Side-chain swaps in a minibinder against cytochrome c

The target was a cytochrome c from Betaproteobacteria.

Target sequence: MKKLLILLSLVSICTLANAADEPSPAALAGSNGCLICHNASQKLVGPAFKAIAEKYQGQADAQKTLVNKVRNGGAGSWGKIPMPAHPEATEAHLNTIVAWILKGSPS

Starting binder sequence: GENAIELRLRMLDLADSDAEEFAILFSIARILMKRGKKGKARKFLKKARKKLKKIKNSKHREVYEKMAEKEAEKLANN

Modelled complex:
Amino acid sequence: MKKLLILLSLVSICTLANAADEPSPAALAGSNGCLICHNASQKLVGPAFKAIAEKYQGQADAQKTLVNKVRNGGAGSWGKIPMPAHPEATEAHLNTIVAWILKGSPS
Amino acid sequence: GENAIELRLRMLDLADSDAEEFAILFSIARILMKRGKKGKARKFLKKARKKLKKIKNSKHREVYEKMAEKEAEKLANN
């Protein structure tokens, strides 16, 4: 009986290791180049993520609108320098990043 | 359409501050790194780091210094 309990504990350790390998939304934003121009709380080249969340607060289509803006790029909403298109970013990654931004970009 | 580096060179012409120039030059270096063009990536990273020294806002400079150090390490270890 005592040796069976040791085997069960080893299985639990393996399960936790797999969950730790998933990229966070912040890591996805970084790998897709967002953090070069955006910061969570400070304006850089582009607006702070918290300013974006505040602007779109209460807008029913905010998620879809922002995913489209990130995918296609554009200028005018925040300044003259355009945000580049991101055609290589997956729909799943853009949805994850935008949802995280709209929740206030929690760390 | 316009390739990603050409777009960023046009963005650089629109930049009004050293922080904006850094961000655009640094993004070019990262694209070149992803494409395996390490020599060109180092050139653009060097240009970006020169602009970094001119950034007066200390919070912007601190954020960008950390990014530049990380990318330089990737180029050295690749």
């Amino acid at each position: 009986m005592k040796k069976l309990l040791i085997l069960l504990s080893l299985v639990s350790i393996c399960t936790l290791a797999n969950a730790a390998d998933e990229p966070s939304p912040a890591a996805l934003a970084g790998s897709n180049g967002c953090l070069i121009c955006h910061n969570a709380s400070q304006k850089l080249v582009g607006p702070a993520f918290k300013a974006i969340a505040e602007k779109y607060q209460g807008q029913a289509d905010a998620q879809k609108t922002l995913v489209n803006k990130v995918r296609n790029g554009g200028a005018g909403s925040w300044g003259k320098i355009p945000m580049p298109a991101h055609p290589e970013a997956t729909e799943a990654h853009l949805n994850t990043i935008v949802a995280w931004i709209l929740k206030g970009s929690p760390s | 359409g316009e390739n990603a580096i050409e777009l960023r060179l046009r963005m650089l012409d629109l930049a009004d501050s050293d922080a904006e120039e850094f961000a655009i030059l640094f993004s070019i270096a990262r694209i070149l790194m992803k494409r395996g063009k390490k020599g060109k990536a180092r050139k653009f990273l060097k240009k970006a780091r020169k602009k970094l020294k001119k950034i007066k806002n200390s919070k912007h400079r601190e954020v960008y210094e950390k990014m530049a150090e990380k990318e330089a390490e990737k180029l050295a270890n690749n």

Every complex described here was modelled by computer, and every binding outcome was predicted from those models rather than measured.

Relative to the starting design, which served as the first template, A23F+F26R was predicted to bind worse. Both positions lay in the binder's second helix, where Ala23 had grazed the target's Ile36, Cys37 and Val45, and Phe26 had rested against the same Ile36. The variant could not be placed on the target with confidence. A ring at 23 may have crowded the interface, or a charge at 26 may have suited the nonpolar isoleucine poorly, but the two effects could not be separated.

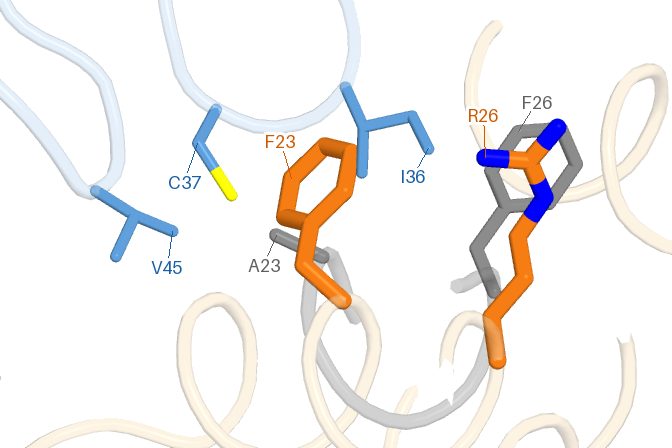
A23F+F26R beside target Ile36, Cys37 and Val45, with old side chains in gray, new ones in orange and target residues in blue. Only one of the repeated predictions is pictured each time, with dashes for its possible hydrogen bonds; the text counts only contacts that most of the models share.

With E20K engineered into the binder, the target was expected to find it a looser partner. Glu20, also in the second helix, had lain against the target's Val45 and Ile81, a reminder that a charged residue can pack through its carbon stem. With lysine there, no reliable arrangement of the complex emerged. The reversed charge may have been unwelcome close to the target's Lys43 and Lys80.

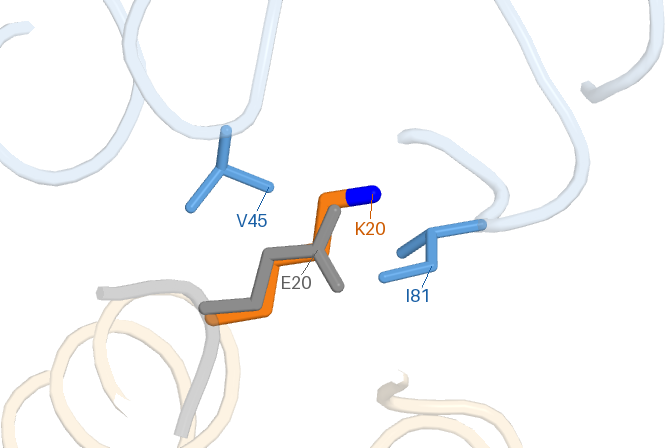
E20K shown with target Val45 and Ile81.

As long as A19V+K59E was included, the binder was predicted to outbind the template. In the second helix, Ala19 had brushed only the target's Val45, whereas Val19 lightly reached its Leu44 too. In the fourth helix, Lys59 had leaned on the target's Gln42, which Glu59 only skimmed. A little more nonpolar surface or the change of charge could have helped, though such faint contacts established neither. This variant became the template.

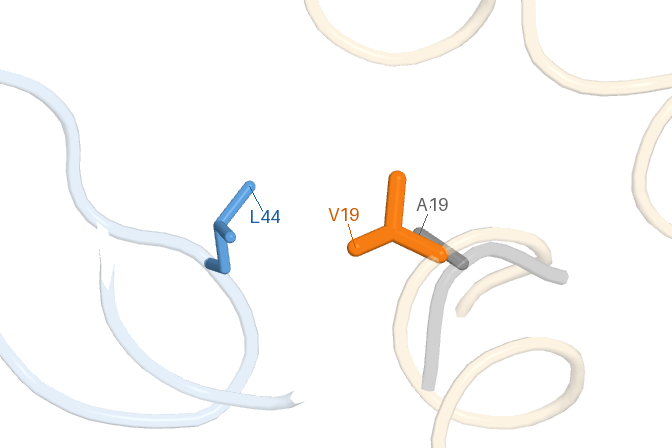
A19V shown with target Leu44.

Incorporating H60I boosted the predicted affinity. In the template, His60 of the fourth helix had sat against the target's Leu44, and Ile60 sat against both that leucine and the target's Gln42. Elsewhere, binder Leu14 settled onto target Lys80 and Ile81, and binder Ala23 onto target Ile36. A branched hydrocarbon plausibly matched the leucine better than a polar ring did, and may have improved the seating of the whole binder. The swap was kept.

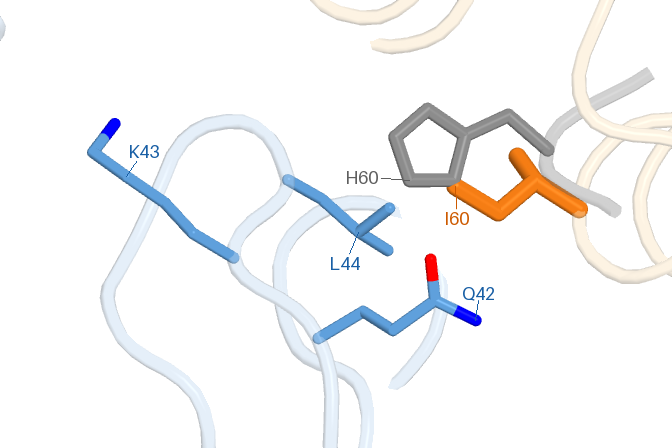
H60I shown with target Gln42, Lys43 and Leu44.

Introduced into the template, E20V produced a large loss in modelled binding. Val20 still met the target's Val45 and Ile81, as glutamate had. However, the target's Lys80 lost both its packing with binder Leu14 and its salt bridge with Asp16, in a binder loop. Glutamate seemed to help hold this region in position, so nonpolar neighbours were not reason enough to prefer a nonpolar side chain.

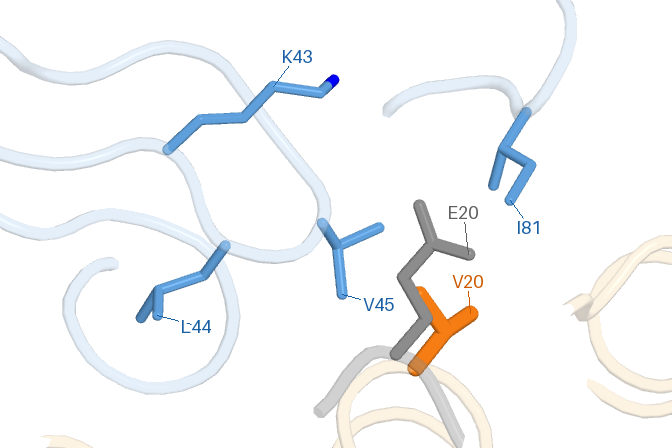
E20V shown with target Lys43, Leu44, Val45 and Ile81.

For E59R+I60L, the predicted outcome was a large loss of affinity. In the current template, Glu59 had formed a hydrogen bond to the target's Gln42, but Arg59 found no lasting partner. Leu60 stayed on the target's Leu44 but gave up the isoleucine's contact with Gln42. Both fourth-helix positions thus let go of the same glutamine, a likely cause of the loss, although neither swap could be blamed alone.

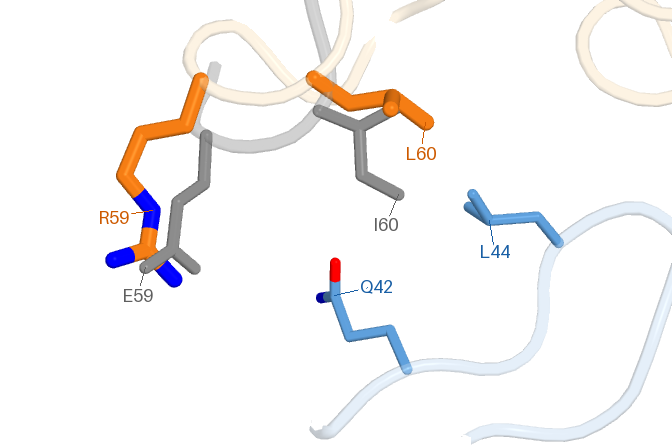
E59R+I60L shown with target Gln42 and Leu44.

Relative to the template, E20D was predicted to bind far worse. Aspartate kept the negative charge but shortened the stem that had lain on the target's Val45 and Ile81, and the binder's placement became uncertain. Taken with the lysine and valine variants, this suggested that position 20 needed both the reach and the charge of glutamate.

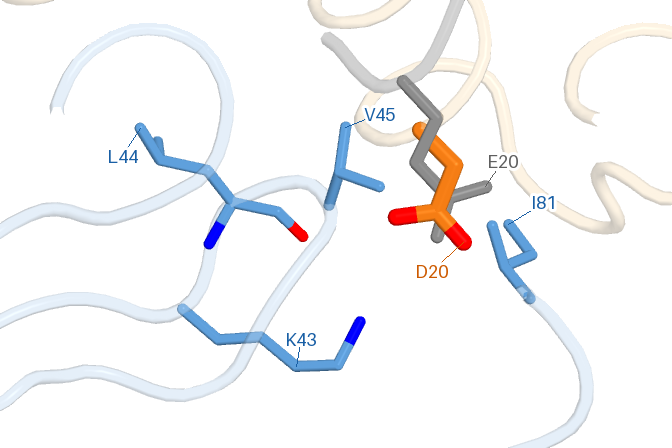
E20D shown with target Lys43, Leu44, Val45 and Ile81.

With R8K built in, the target was expected to find the binder a much looser partner. Arg8, in the first helix, had rested on the target's Pro84, and the lysine variant gave no trustworthy model of the complex. Since both side chains are positive, shape was the likelier explanation: arginine ends in a broad, flat group that can cover a proline ring, and lysine does not.

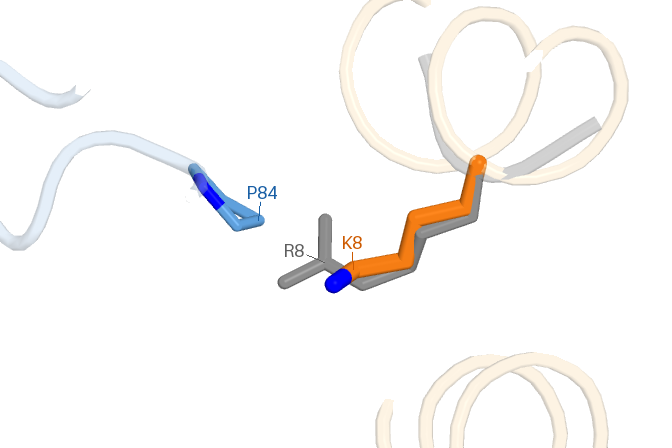
R8K shown with target Pro84, with the variant laid onto the template's pose.

Provided it carried V63Y, the binder was predicted to outbind the template. Val63, in the fourth helix, had made no consistent contact with the target. Tyr63 reached across, formed hydrogen bonds to the backbone of target Leu35 and His38, and lay against target Asn39 and Leu44. Binder Ser27 also met target Ile36, while binder Leu14 and Ile60 stopped packing against target Lys80 and Gln42, respectively. A ring for packing and a hydroxyl for backbone bonding apparently outweighed those losses, and the swap joined the template.

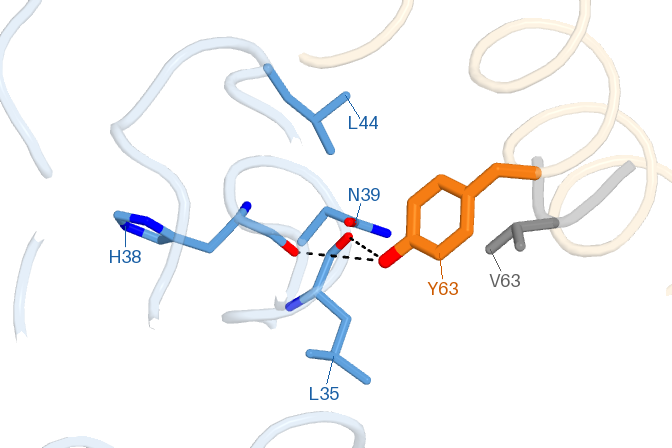
V63Y shown with target Leu35, His38, Asn39 and Leu44.

Incorporating Y64E sharply reduced the computed affinity. Tyr64, next along the fourth helix, had covered the target's Leu44 and made a hydrogen bond to the backbone of its Ile36. Glu64 hardly reached either. The swap probably failed because it removed an aromatic surface and left a charge beside two nonpolar side chains.

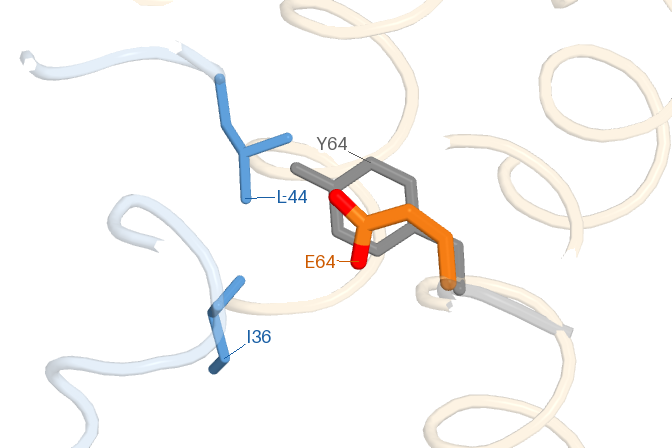
Y64E shown with target Ile36 and Leu44.

Introduced into the template, Y64F produced essentially no net change in predicted binding. Phe64 kept the contact with target Leu44 but, lacking a hydroxyl, lost the bond to the backbone of target Ile36. Binder Leu14 and Ile60 regained their packing with target Lys80 and Gln42, which may have compensated. Set beside Y64E, this implied that the ring mattered more than the hydrogen bond. The template retained tyrosine.

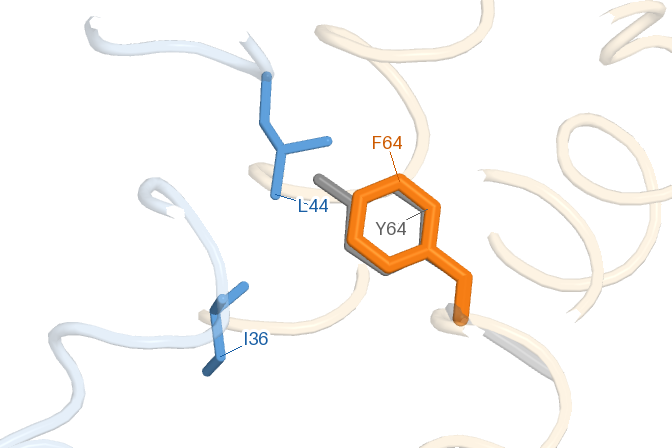
Y64F shown with target Ile36 and Leu44.

For A23G+E71M, the predicted outcome was a gain of affinity. Binder Ala23 had pressed on target Ile36, whereas Gly23 only brushed that residue and target Val45. Position 71, in the fourth helix, had no stable contact with the target before or after. Elsewhere, binder Glu20 gained a salt bridge to target Lys43, binder Ile24 came against target Val45, and binder Leu14 exchanged a backbone hydrogen bond to target Lys80 for packing. Removing a methyl group may have let the second helix settle differently, but an indirect effect of Met71 could not be excluded. Both swaps were carried forward.

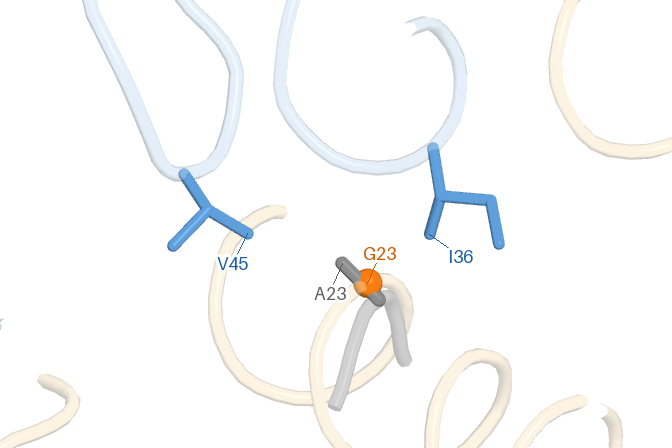
A23G shown with target Ile36 and Val45.

Relative to this template, L14Y was predicted to bind worse. Leu14, in the first helix, had packed against the target's Lys80 and Ile81, and Tyr14 did the same. The contacts therefore did not explain the result.

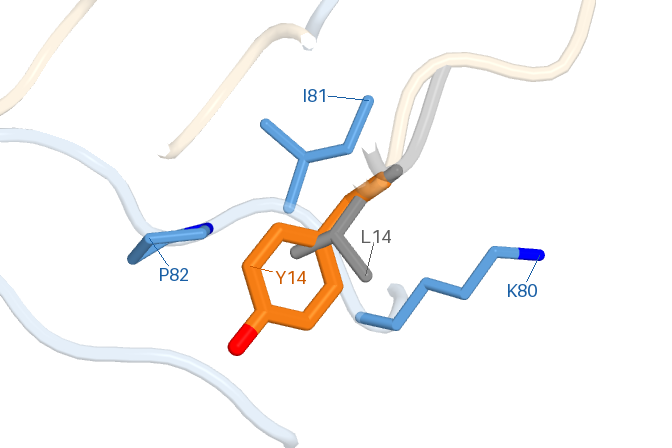
L14Y shown with target Lys80, Ile81 and Pro82.

With M67F engineered in, the target was expected to find the binder a roughly unchanged partner. Methionine and phenylalanine at this fourth-helix position both lay on the target's helical residues Leu35 and Ile36, although binder Arg30 lost its contact with Ile36 in the variant. The patch appeared to accept either a flexible or an aromatic hydrophobic side chain. Met67 stayed in the template.

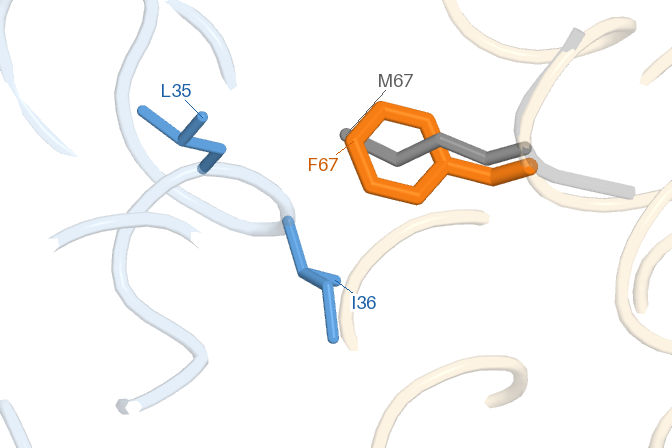
M67F shown with target Leu35 and Ile36.

As long as A4M+R30H was included, the binder was predicted to underperform the template. Position 4, in the first helix, had no persistent target contact as either residue. Arg30, in the second, had lain along target Ile36 while donating a hydrogen bond to the backbone of target Ser31. The shorter His30 kept only the packing. That missing bond was a plausible cause, though R30H was not tested alone.

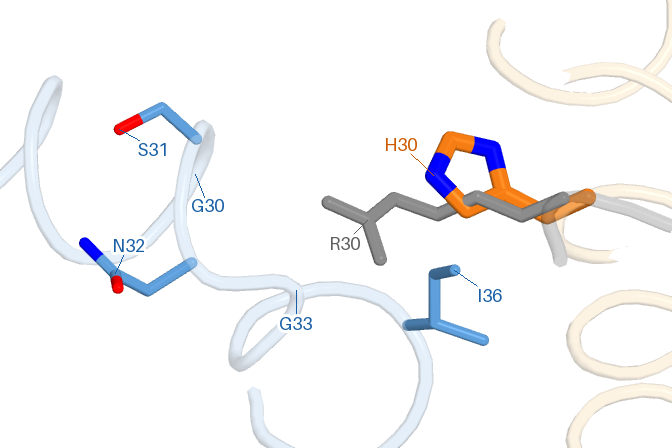
R30H shown with target Gly30, Ser31, Asn32, Gly33 and Ile36.

Incorporating I24M+I60Y greatly reduced the predicted affinity. Ile24 of the second helix had fitted against target Val45, and Ile60 of the fourth against target Gln42 and Leu44. The modelled complex was too uncertain for new contacts to be read. Longer or bulkier side chains may have fitted this target loop poorly, with either swap or both responsible.

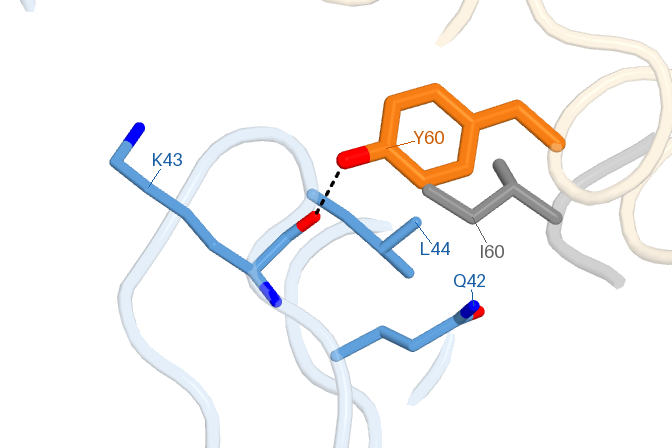
I60Y shown with target Gln42, Lys43 and Leu44.

Introduced into the template, I24W produced a large loss in computed binding. Where Ile24 had nestled against the target's Val45, tryptophan left the binder without a dependable docking position. Its large, rigid ring system probably needed more room than the site offered.

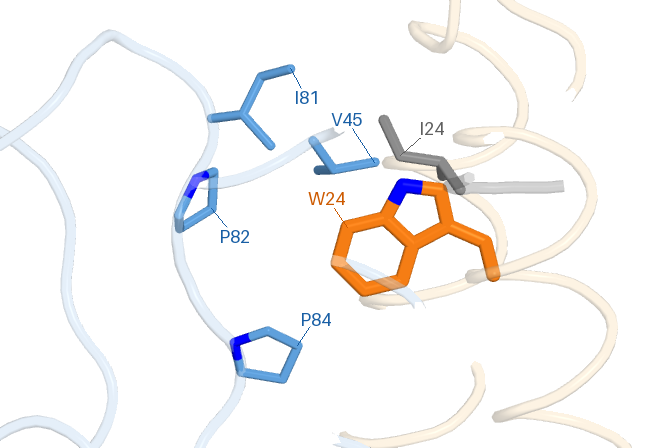
I24W shown with target Val45, Ile81, Pro82 and Pro84.

The best design overall was the template that emerged from A23G+E71M. It differed from the start by A19V+A23G+K59E+H60I+V63Y+E71M and was predicted to bind far better, with a confidently modelled interface.

Final binder sequence: GENAIELRLRMLDLADSDVEEFGILFSIARILMKRGKKGKARKFLKKARKKLKKIKNSEIREYYEKMAEKMAEKLANN

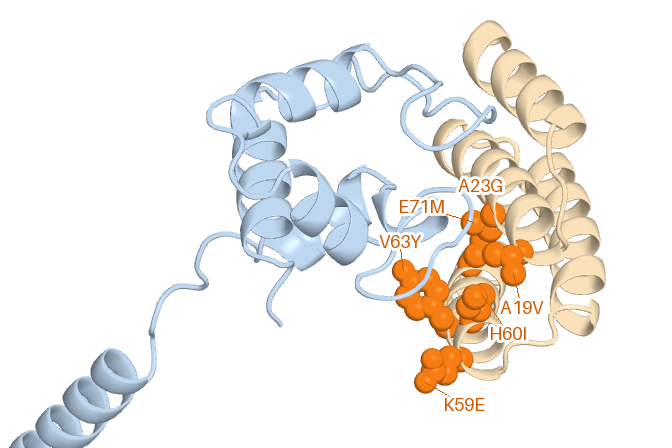
The whole final complex, with the target in pale blue, the binder in pale orange and side chains that differ from the start as orange spheres.

The predictions favored a binder that covered three largely nonpolar patches on the target and added polar bonds around them. On the target loop from Gln42 to Val45, that meant branched hydrophobic side chains at binder positions 19, 24 and 60, with binder Glu59 bonding to the glutamine. It also meant two rings against the target's Leu44: a tyrosine at binder position 63, able to reach the target backbone, and either tyrosine or phenylalanine at 64.

Around the target's Leu35 and Ile36, the models favored binder Phe26, methionine or phenylalanine at 67, a very small residue at 23, and an arginine at 30 long enough to reach the backbone of target Ser31. Along the target loop from Lys80 to Pro84, binder Leu7, Arg8, Met11 and Leu14 supplied the packing and Asp16 a salt bridge, although positions 7, 11 and 16 were never varied. Binder Glu20 linked the two target loops through Lys43 and Ile81, and all three of its replacements fared worse.

The predictions argued against aromatic bulk at binder positions 14 and 24, and, less certainly because the swaps came in pairs, at 23 and 60. They also argued against trading the ring at 64 for an acid, or releasing the target's Gln42 from positions 59 and 60 together. Even the charge-preserving swaps R8K and E20D brought large predicted losses, so side-chain length and shape at those positions were worth keeping along with charge.